# Reshaping a minibinder against a Halorussus protein

The target is a twin-arginine translocation signal domain-containing protein from Halorussus: MNRRQFLRLGGAAAASTGAAGCVSEFTGIEVHEFEVWNEDEEGHVFDVSVSVVGEDDAYERSVELGGASGSTFTREVLADAPASSITAAEVSVGDQRARADLTTYDESLATVSLRRSREGELAVAVFF

The starting binder has 63 residues: MSRKERRKIALEVMKEIREEYLEDRRKGEIPVKGVDVNFASEEGIEKYSYTKEEKEEYLKLLQ

Predicted structure:
């Protein structure tokens, strides 16, 4: 692509980006890693969901985790979700439920970690 | 569970998360600027972010 050809395409792209300054508000967020950890000594079934722009529970899975174990599920989420579209993550174990609203962050997230602690607390930890 | 007890548990969880964060930094992985924790509770979901005091206390642990 030569420079003059780029300017004509850039003109159309500039018109497309004329709404600049709204990008983060109209898309979800990028998440580099998703993980689930059971830090308890006993095994539990973790019901995991990840939401994207326009679709709650775009990714859903039940994962059985033994004591002191965990897994990542980043590739599975990103196979089913558009990049930079993540809006929420949720985990349930028994009658406990924890959820993070990810639309409140301005920058991409390093890790979203769904965890049951050794003290029995269920949580979604967001590393930003 | 009382508010004080929840706060104590949150600080312990933050300490564990900090240790993972420092280990990831040593491995050269994606840098982490902070952490928020969203706890399950009987009343629903409670988000726990560092308070100003807890952030100051956490930063002392990094020294």
């Amino acid at each position: 692509m030569n420079r003059r050809q780029f300017l004509r395409l850039g003109g159309a792209a500039a018109a497309s980006t004329g709404a600049a300054g709204c990008v983060s508000e109209f898309t979800g967020i990028e998440v580099h890693e998703f993980e689930v950890w059971n830090e308890d000594e006993e095994g539990h079934v973790f019901d995991v969901s990840v939401s994207v722009v326009g679709e709650d529970d775009a990714y859903e899975r039940s994962v059985e985790l033994g004591g002191a174990s965990g897994s990542t599920f980043t590739r599975e989420v990103l196979a089913d979700a558009p990049a930079s579209s993540i809006t929420a993550a949720e985990v349930s174990v028994g009658d406990q439920r924890a959820r993070a609203d990810l639309t409140t962050y301005d920058e991409s997230l390093a890790t979203v970690s769904l965890r049951r602690s050794r003290e029995g607390e269920l949580a979604v930890a967001v590393f930003f | 569970m009382s508010r004080k007890e929840r706060r104590k548990i949150a600080l312990e969880v933050m300490k564990e998360i900090r240790e993972e964060y420092l280990e990831d930094r040593r491995k050269g992985e994606i840098p982490v600027k902070g952490v928020d924790v969203n706890f399950a509770s009987e009343e629903g979901i409670e988000k726990y972010s560092y308070t100003k005091e807890e952030k100051e206390e956490y930063l002392k642990l990094l020294q």

The site lies mostly on target strands. Binder residues 33 to 40 run along target residues 122 to 128, joined by backbone hydrogen bonds. Every structure and outcome here comes from a prediction model, with nothing measured in a lab. Each replacement is made in the binder, on the best design so far.

## V37M/N38F/A40Y

V37 grazes target A123 to A125. N38 and A40 contact the target's R97 to A100 stretch and hydrogen-bond to its backbone. Is predicted binding stronger or weaker?

Weaker, and the model cannot place the binder reliably. Enlarging these residues together may crowd the strand pairing, but none can be blamed individually.

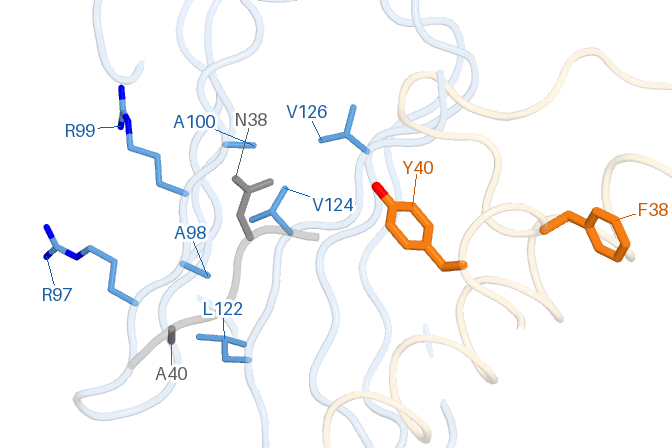
N38F and A40Y on the earlier pose near target R97 to A100, with old side chains gray, new ones orange and target residues blue. These views use one predicted model apiece and draw its polar contacts as dashes; some don't hold up in repeat predictions, and the text doesn't count them.

## V32F

V32 rests against target F127. Is V32F predicted to enhance affinity, reduce it or leave it alone?

It reduces it, leaving no dependable pose. The aromatic ring may be too bulky here.

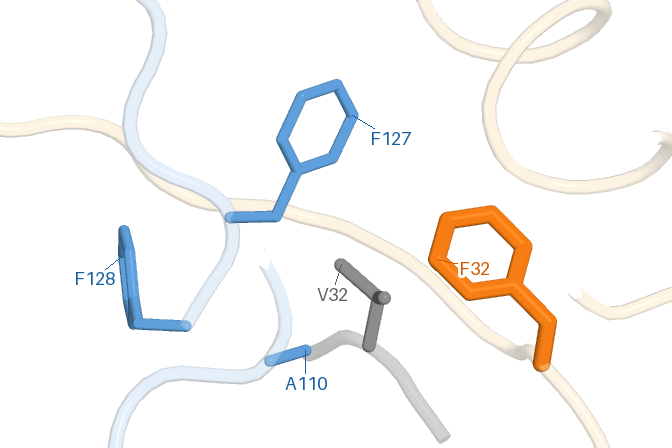
V32F on the earlier pose, with target A110, F127 and F128.

## G34A

G34 makes a backbone hydrogen bond with target F128. Is alanine a good or bad idea for predicted binding?

A bad idea: binding drops and the placement becomes uncertain. Glycine's flexibility or small size may help the strands meet.

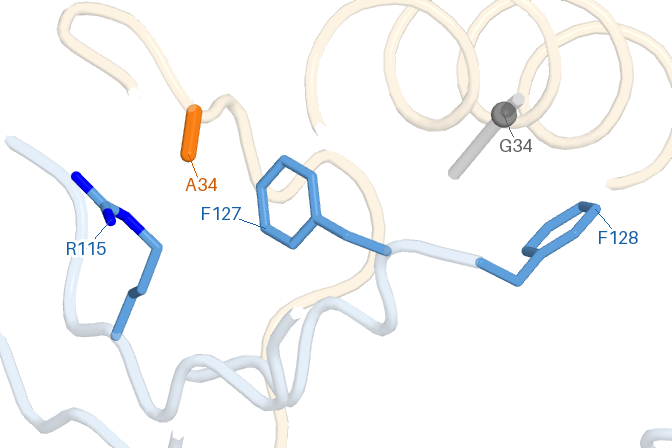
G34A on the earlier pose, with target R115, F127 and F128.

## P31K

P31 has no lasting contact with the target. Does P31K impair predicted binding?

Yes, and no convincing complex emerges. Contacts do not explain this, though proline may shape the loop leading into the strand.

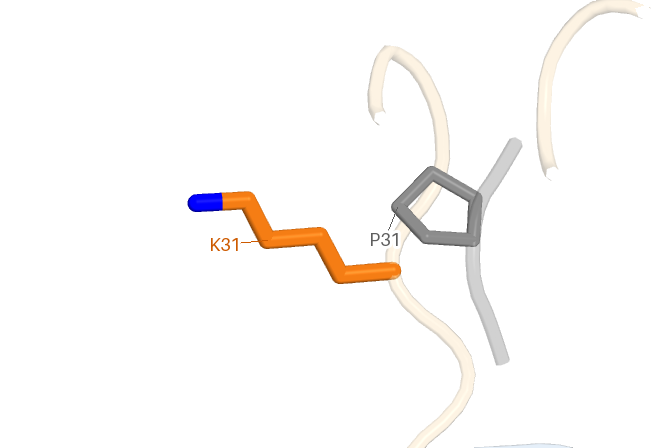
P31K, with no target residue close enough to draw.

## I9V/V32I/F39Y

I9 brushes target E119 and E121, V32 meets target F127, and F39 lies against target E121 and A123. Is modelled binding tighter or looser?

Looser, with no reliable pose. Even conservative replacements can cost something together, though the culprit is unclear.

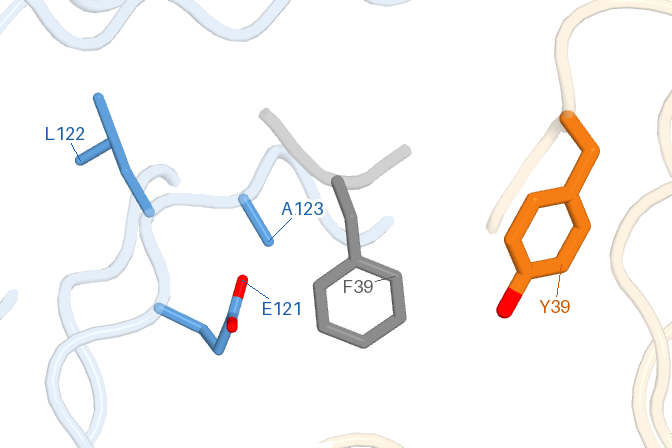
F39Y on the earlier pose, with target E121, L122 and A123.

## G34F/V35I/N38D

G34 pairs with target F128, V35 touches target F127, and N38 contacts target R99, A100 and V124. Should we expect stronger or weaker binding?

Weaker is the prediction, and the docking is uncertain. Losing glycine is a plausible cause, given G34A, but the other replacements may contribute.

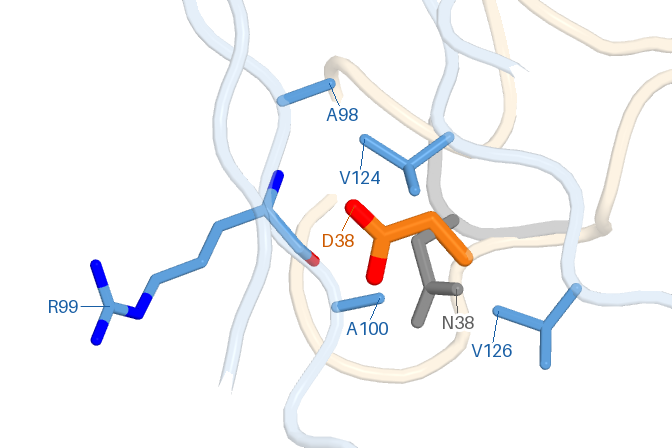
N38D on the earlier pose, with target A98 to A100, V124 and V126.

## V35Y/D36L/A40Q

V35 touches target F127, D36 hydrogen-bonds to target Y105, and A40 sits against target R97 and A98. Is the predicted effect affinity-enhancing, affinity-reducing or neutral?

Affinity-reducing, with no trustworthy pose. Leucine cannot make aspartate's side-chain hydrogen bond, and the other, larger residues may fit poorly.

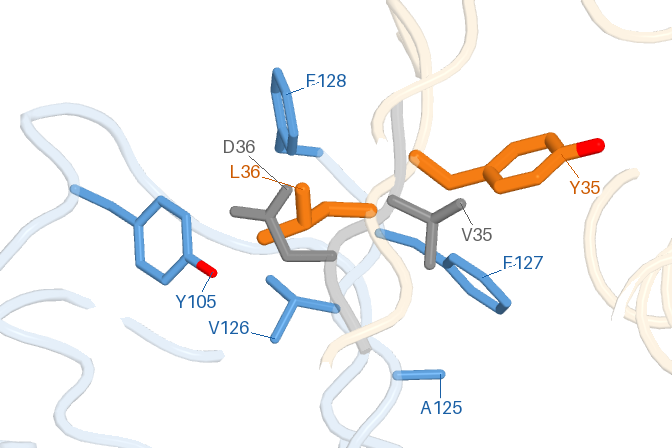
D36L and V35Y, with target Y105 and A125 to F128.

## N38F

N38 lies against target R99 and A100 and hydrogen-bonds to the backbone of target V124. Is phenylalanine alone a good or bad idea?

A good idea: predicted affinity rises sharply, and this becomes the best design so far. F38 keeps the backbone pairing and also reaches target V126, so a ring probably suits this nonpolar patch better than an amide.

The pose shifts. Binder R7 gains a salt bridge to target E121, and binder M14 settles against target R115 and A125. Binder E20 loses its salt bridge to target R115 but escapes the like charge of target E39. The earlier V37M/N38F/A40Y loss now seems to stem from the other replacements or the combination.

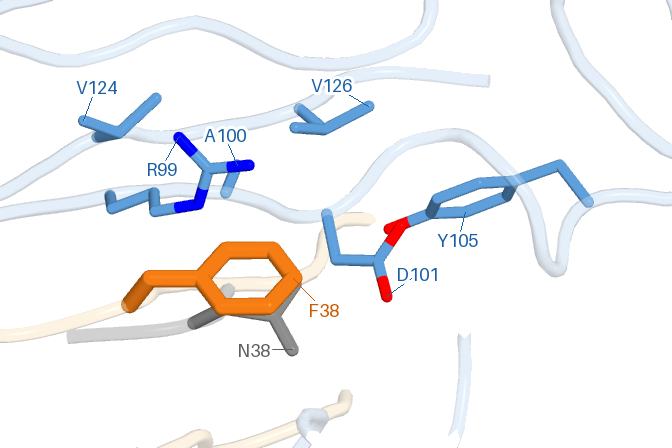
N38F, with the old binder laid onto the new pose, near target R99, A100, V124 and V126.

## I17W

I17 leans on target F127. Does I17W impair modelled binding?

Yes, severely. W17 still touches target F127, but the binder moves and loses the newly gained R7 and M14 contacts. Tryptophan's bulk probably displaces it.

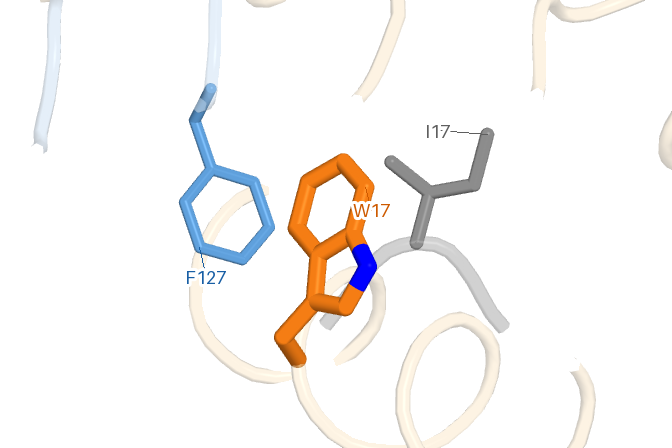
I17W, with the old binder laid onto the new pose, beside target F127.

## R25I/F38H/I45M

R25 touches target H32, F38 covers target R99, A100 and V126, and I45 now has no steady partner. Is predicted binding tighter or looser?

Much looser, and the model finds no convincing placement. Polar histidine may suit the patch at 38 poorly, though its effect is not isolated.

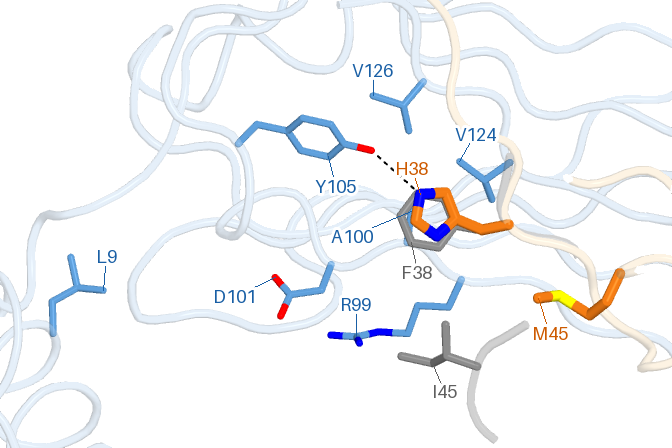
F38H and I45M, with target residues including R99, A100, V124 and V126.

## R6A/R18Y/E57F

R6 and E57 make no lasting target contact. R18 forms a salt bridge with target E35 and touches target W37 and F127, but sits near the positive target R75. Is predicted binding stronger or weaker?

Stronger, and all three replacements carry forward. Y18 hydrogen-bonds to target E35 and packs against target W37, R115 and F127, while A6 and F57 have no steady contacts. Tyrosine plausibly keeps a polar link while removing charge repulsion, but no variant tests it alone.

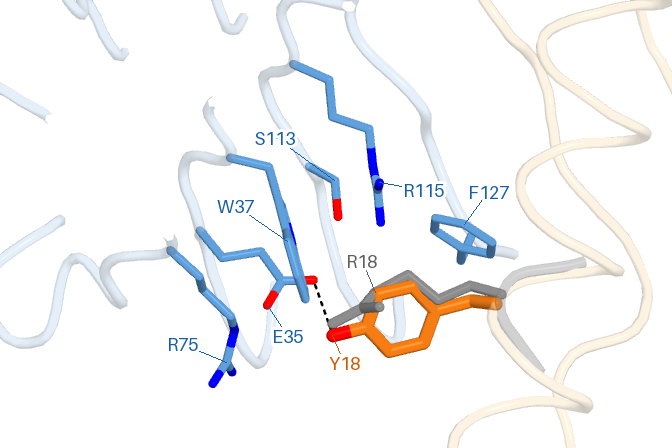
R18Y among target E35, W37, R75, R115 and F127.

## Y21T/V37I/F38Y

Y21 rests on target A110 and T111, V37 skims target A123 to A125, and F38 covers target A100 and V126. Is this variant predicted to enhance affinity, reduce it or be neutral?

It reduces it greatly. Y38 adds a hydrogen bond to target Y105, but T21 only grazes target F127, and the shifted pose breaks binder Y18's bond to target E35. Losing the ring at 21 may remove a support.

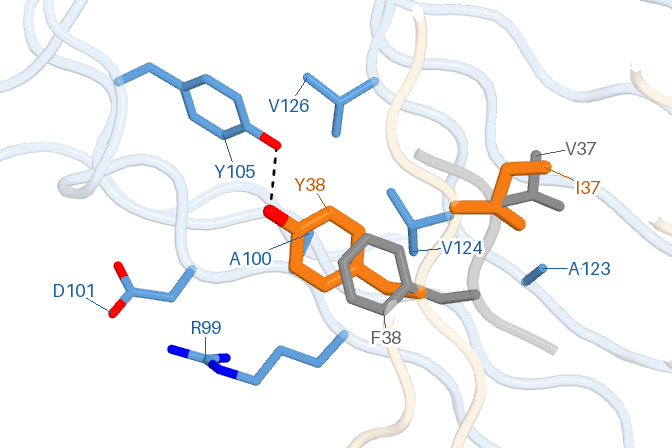
F38Y and V37I, with target A100, Y105, A123, V124 and V126.

## K4M/S41N/Y50N

K4, S41 and Y50 lightly touch target E121, R97 and F128, respectively. Is replacing them a good or bad idea?

A bad idea: predicted binding drops steeply. Those light contacts fade, and binder A40 stops packing against target R97 and L122. Such small contacts hardly explain the loss, so the binder's own shape may be affected.

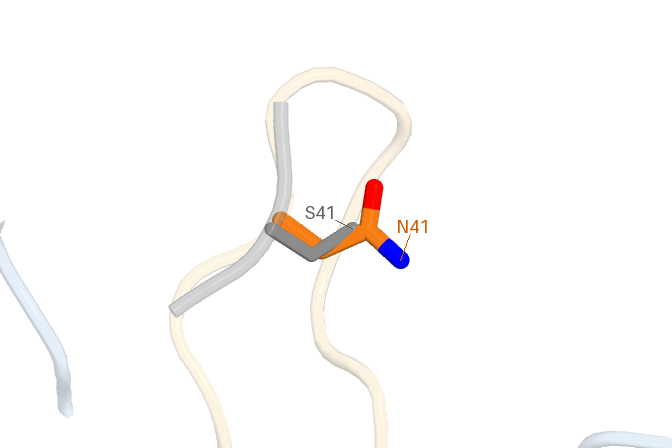
S41N, with the old binder laid onto the new pose and no target residue close enough to draw.

## F38Y

F38 sits against target A100 and V126. Does tyrosine alone impair predicted binding?

No, binding stays about level, and F38 is retained. Y38 preserves the packing, touches target R99 and hydrogen-bonds to target Y105, apparently for no net gain. This points to Y21T, V37I or the combination as the source of the earlier loss.

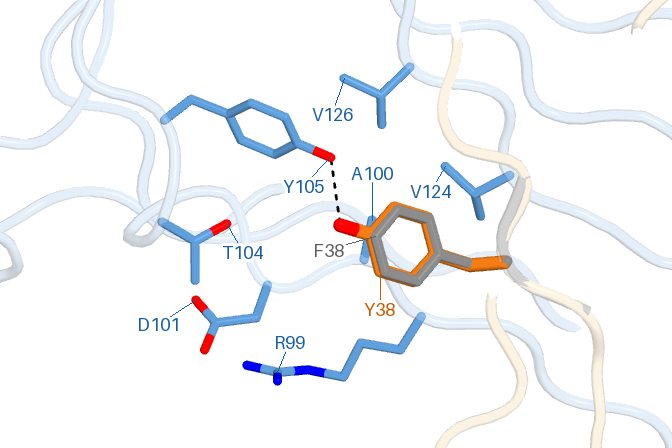
F38Y, with target R99, A100, Y105, V124 and V126.

## L11E/K15M/A40K

L11 brushes target S117 and A123, and K15 forms a salt bridge with target E39. A40 nestles against target R97, A98 and L122. Is modelled binding tighter or looser?

Far looser. The salt bridge disappears, K40 loses the backbone bond to target L122, and binder M14 loses its packing as the pose shifts. A long, positive lysine may fit badly beside target R97, though the replacements cannot be separated.

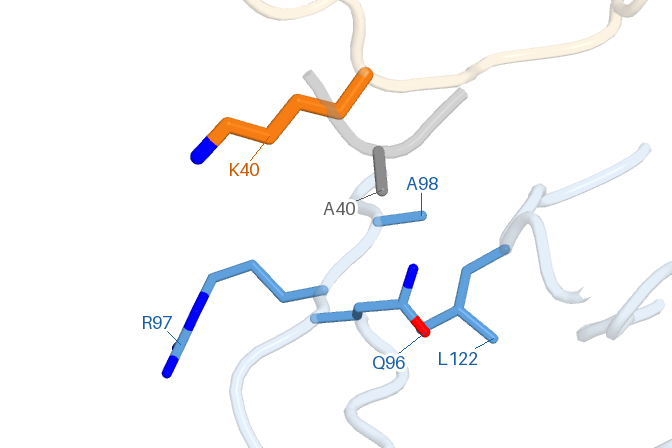
A40K, with target Q96, R97, A98 and L122.

## Y18L/F39W/Y50I

Y18 contacts target E35, W37, R115 and F127. F39 lies against target E121 and A123, and Y50 grazes target F128. Is predicted binding stronger or weaker?

Much weaker. L18 and I50 have no steady partners, and W39 only skims target A98 and L122. The binder shifts, bringing its E5 and E12 near target glutamates. Lost packing and charge repulsion probably both contribute.

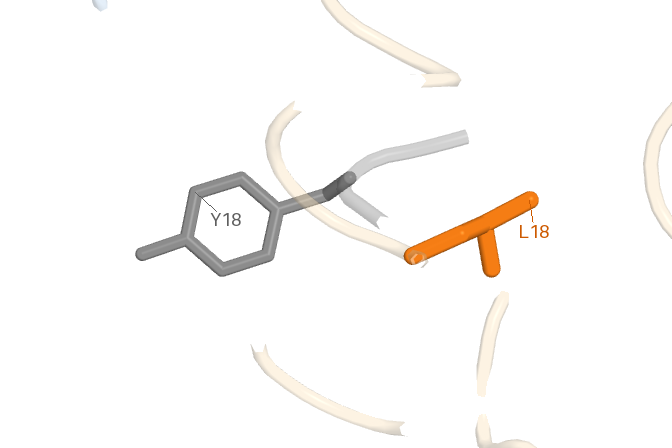
Y18L, with the old binder laid onto the new pose and no target residue close enough to draw.

## What this target wants

The best design overall carries R6A/R18Y/N38F/E57F, with a confidently modelled interface and far better predicted binding than the start: MSRKEARKIALEVMKEIYEEYLEDRRKGEIPVKGVDVFFASEEGIEKYSYTKEEKEFYLKLLQ

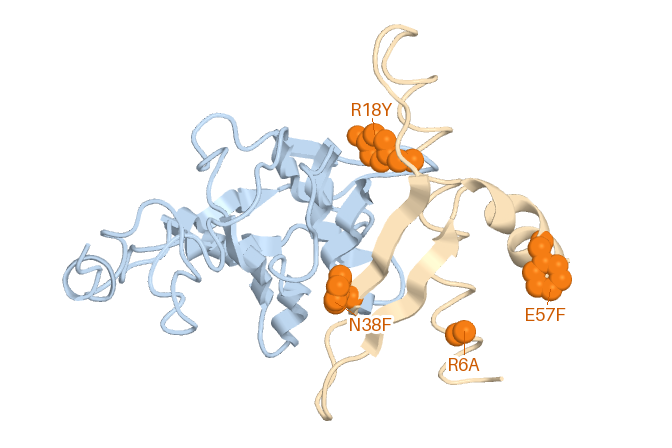
The final complex, with the target pale blue, the binder pale orange and the changed side chains as orange spheres.

The predictions favor a binder strand paired with target L122 to F128, with phenylalanine or tyrosine at binder position 38 covering target A100 and V126. They favor glycine at 34 and proline at 31. Less directly, they support keeping a hydrogen-bonding D36, an aromatic F39 and a small A40.

Around target F127, the favored design gathers the moderately sized hydrophobic M14, I17, V32 and V35. Its Y18 combines ring packing with a hydrogen bond to target E35, while its Y21 covers target A110 and T111. Binder R7 and K15 supply positive partners for target E121 and E39.

The predictions argue against large aromatics at binder positions 17 and 32, and against adding a side chain at 34. Variants that enlarge A40 or remove the rings at 18 or 21 also fare poorly, though always alongside other replacements.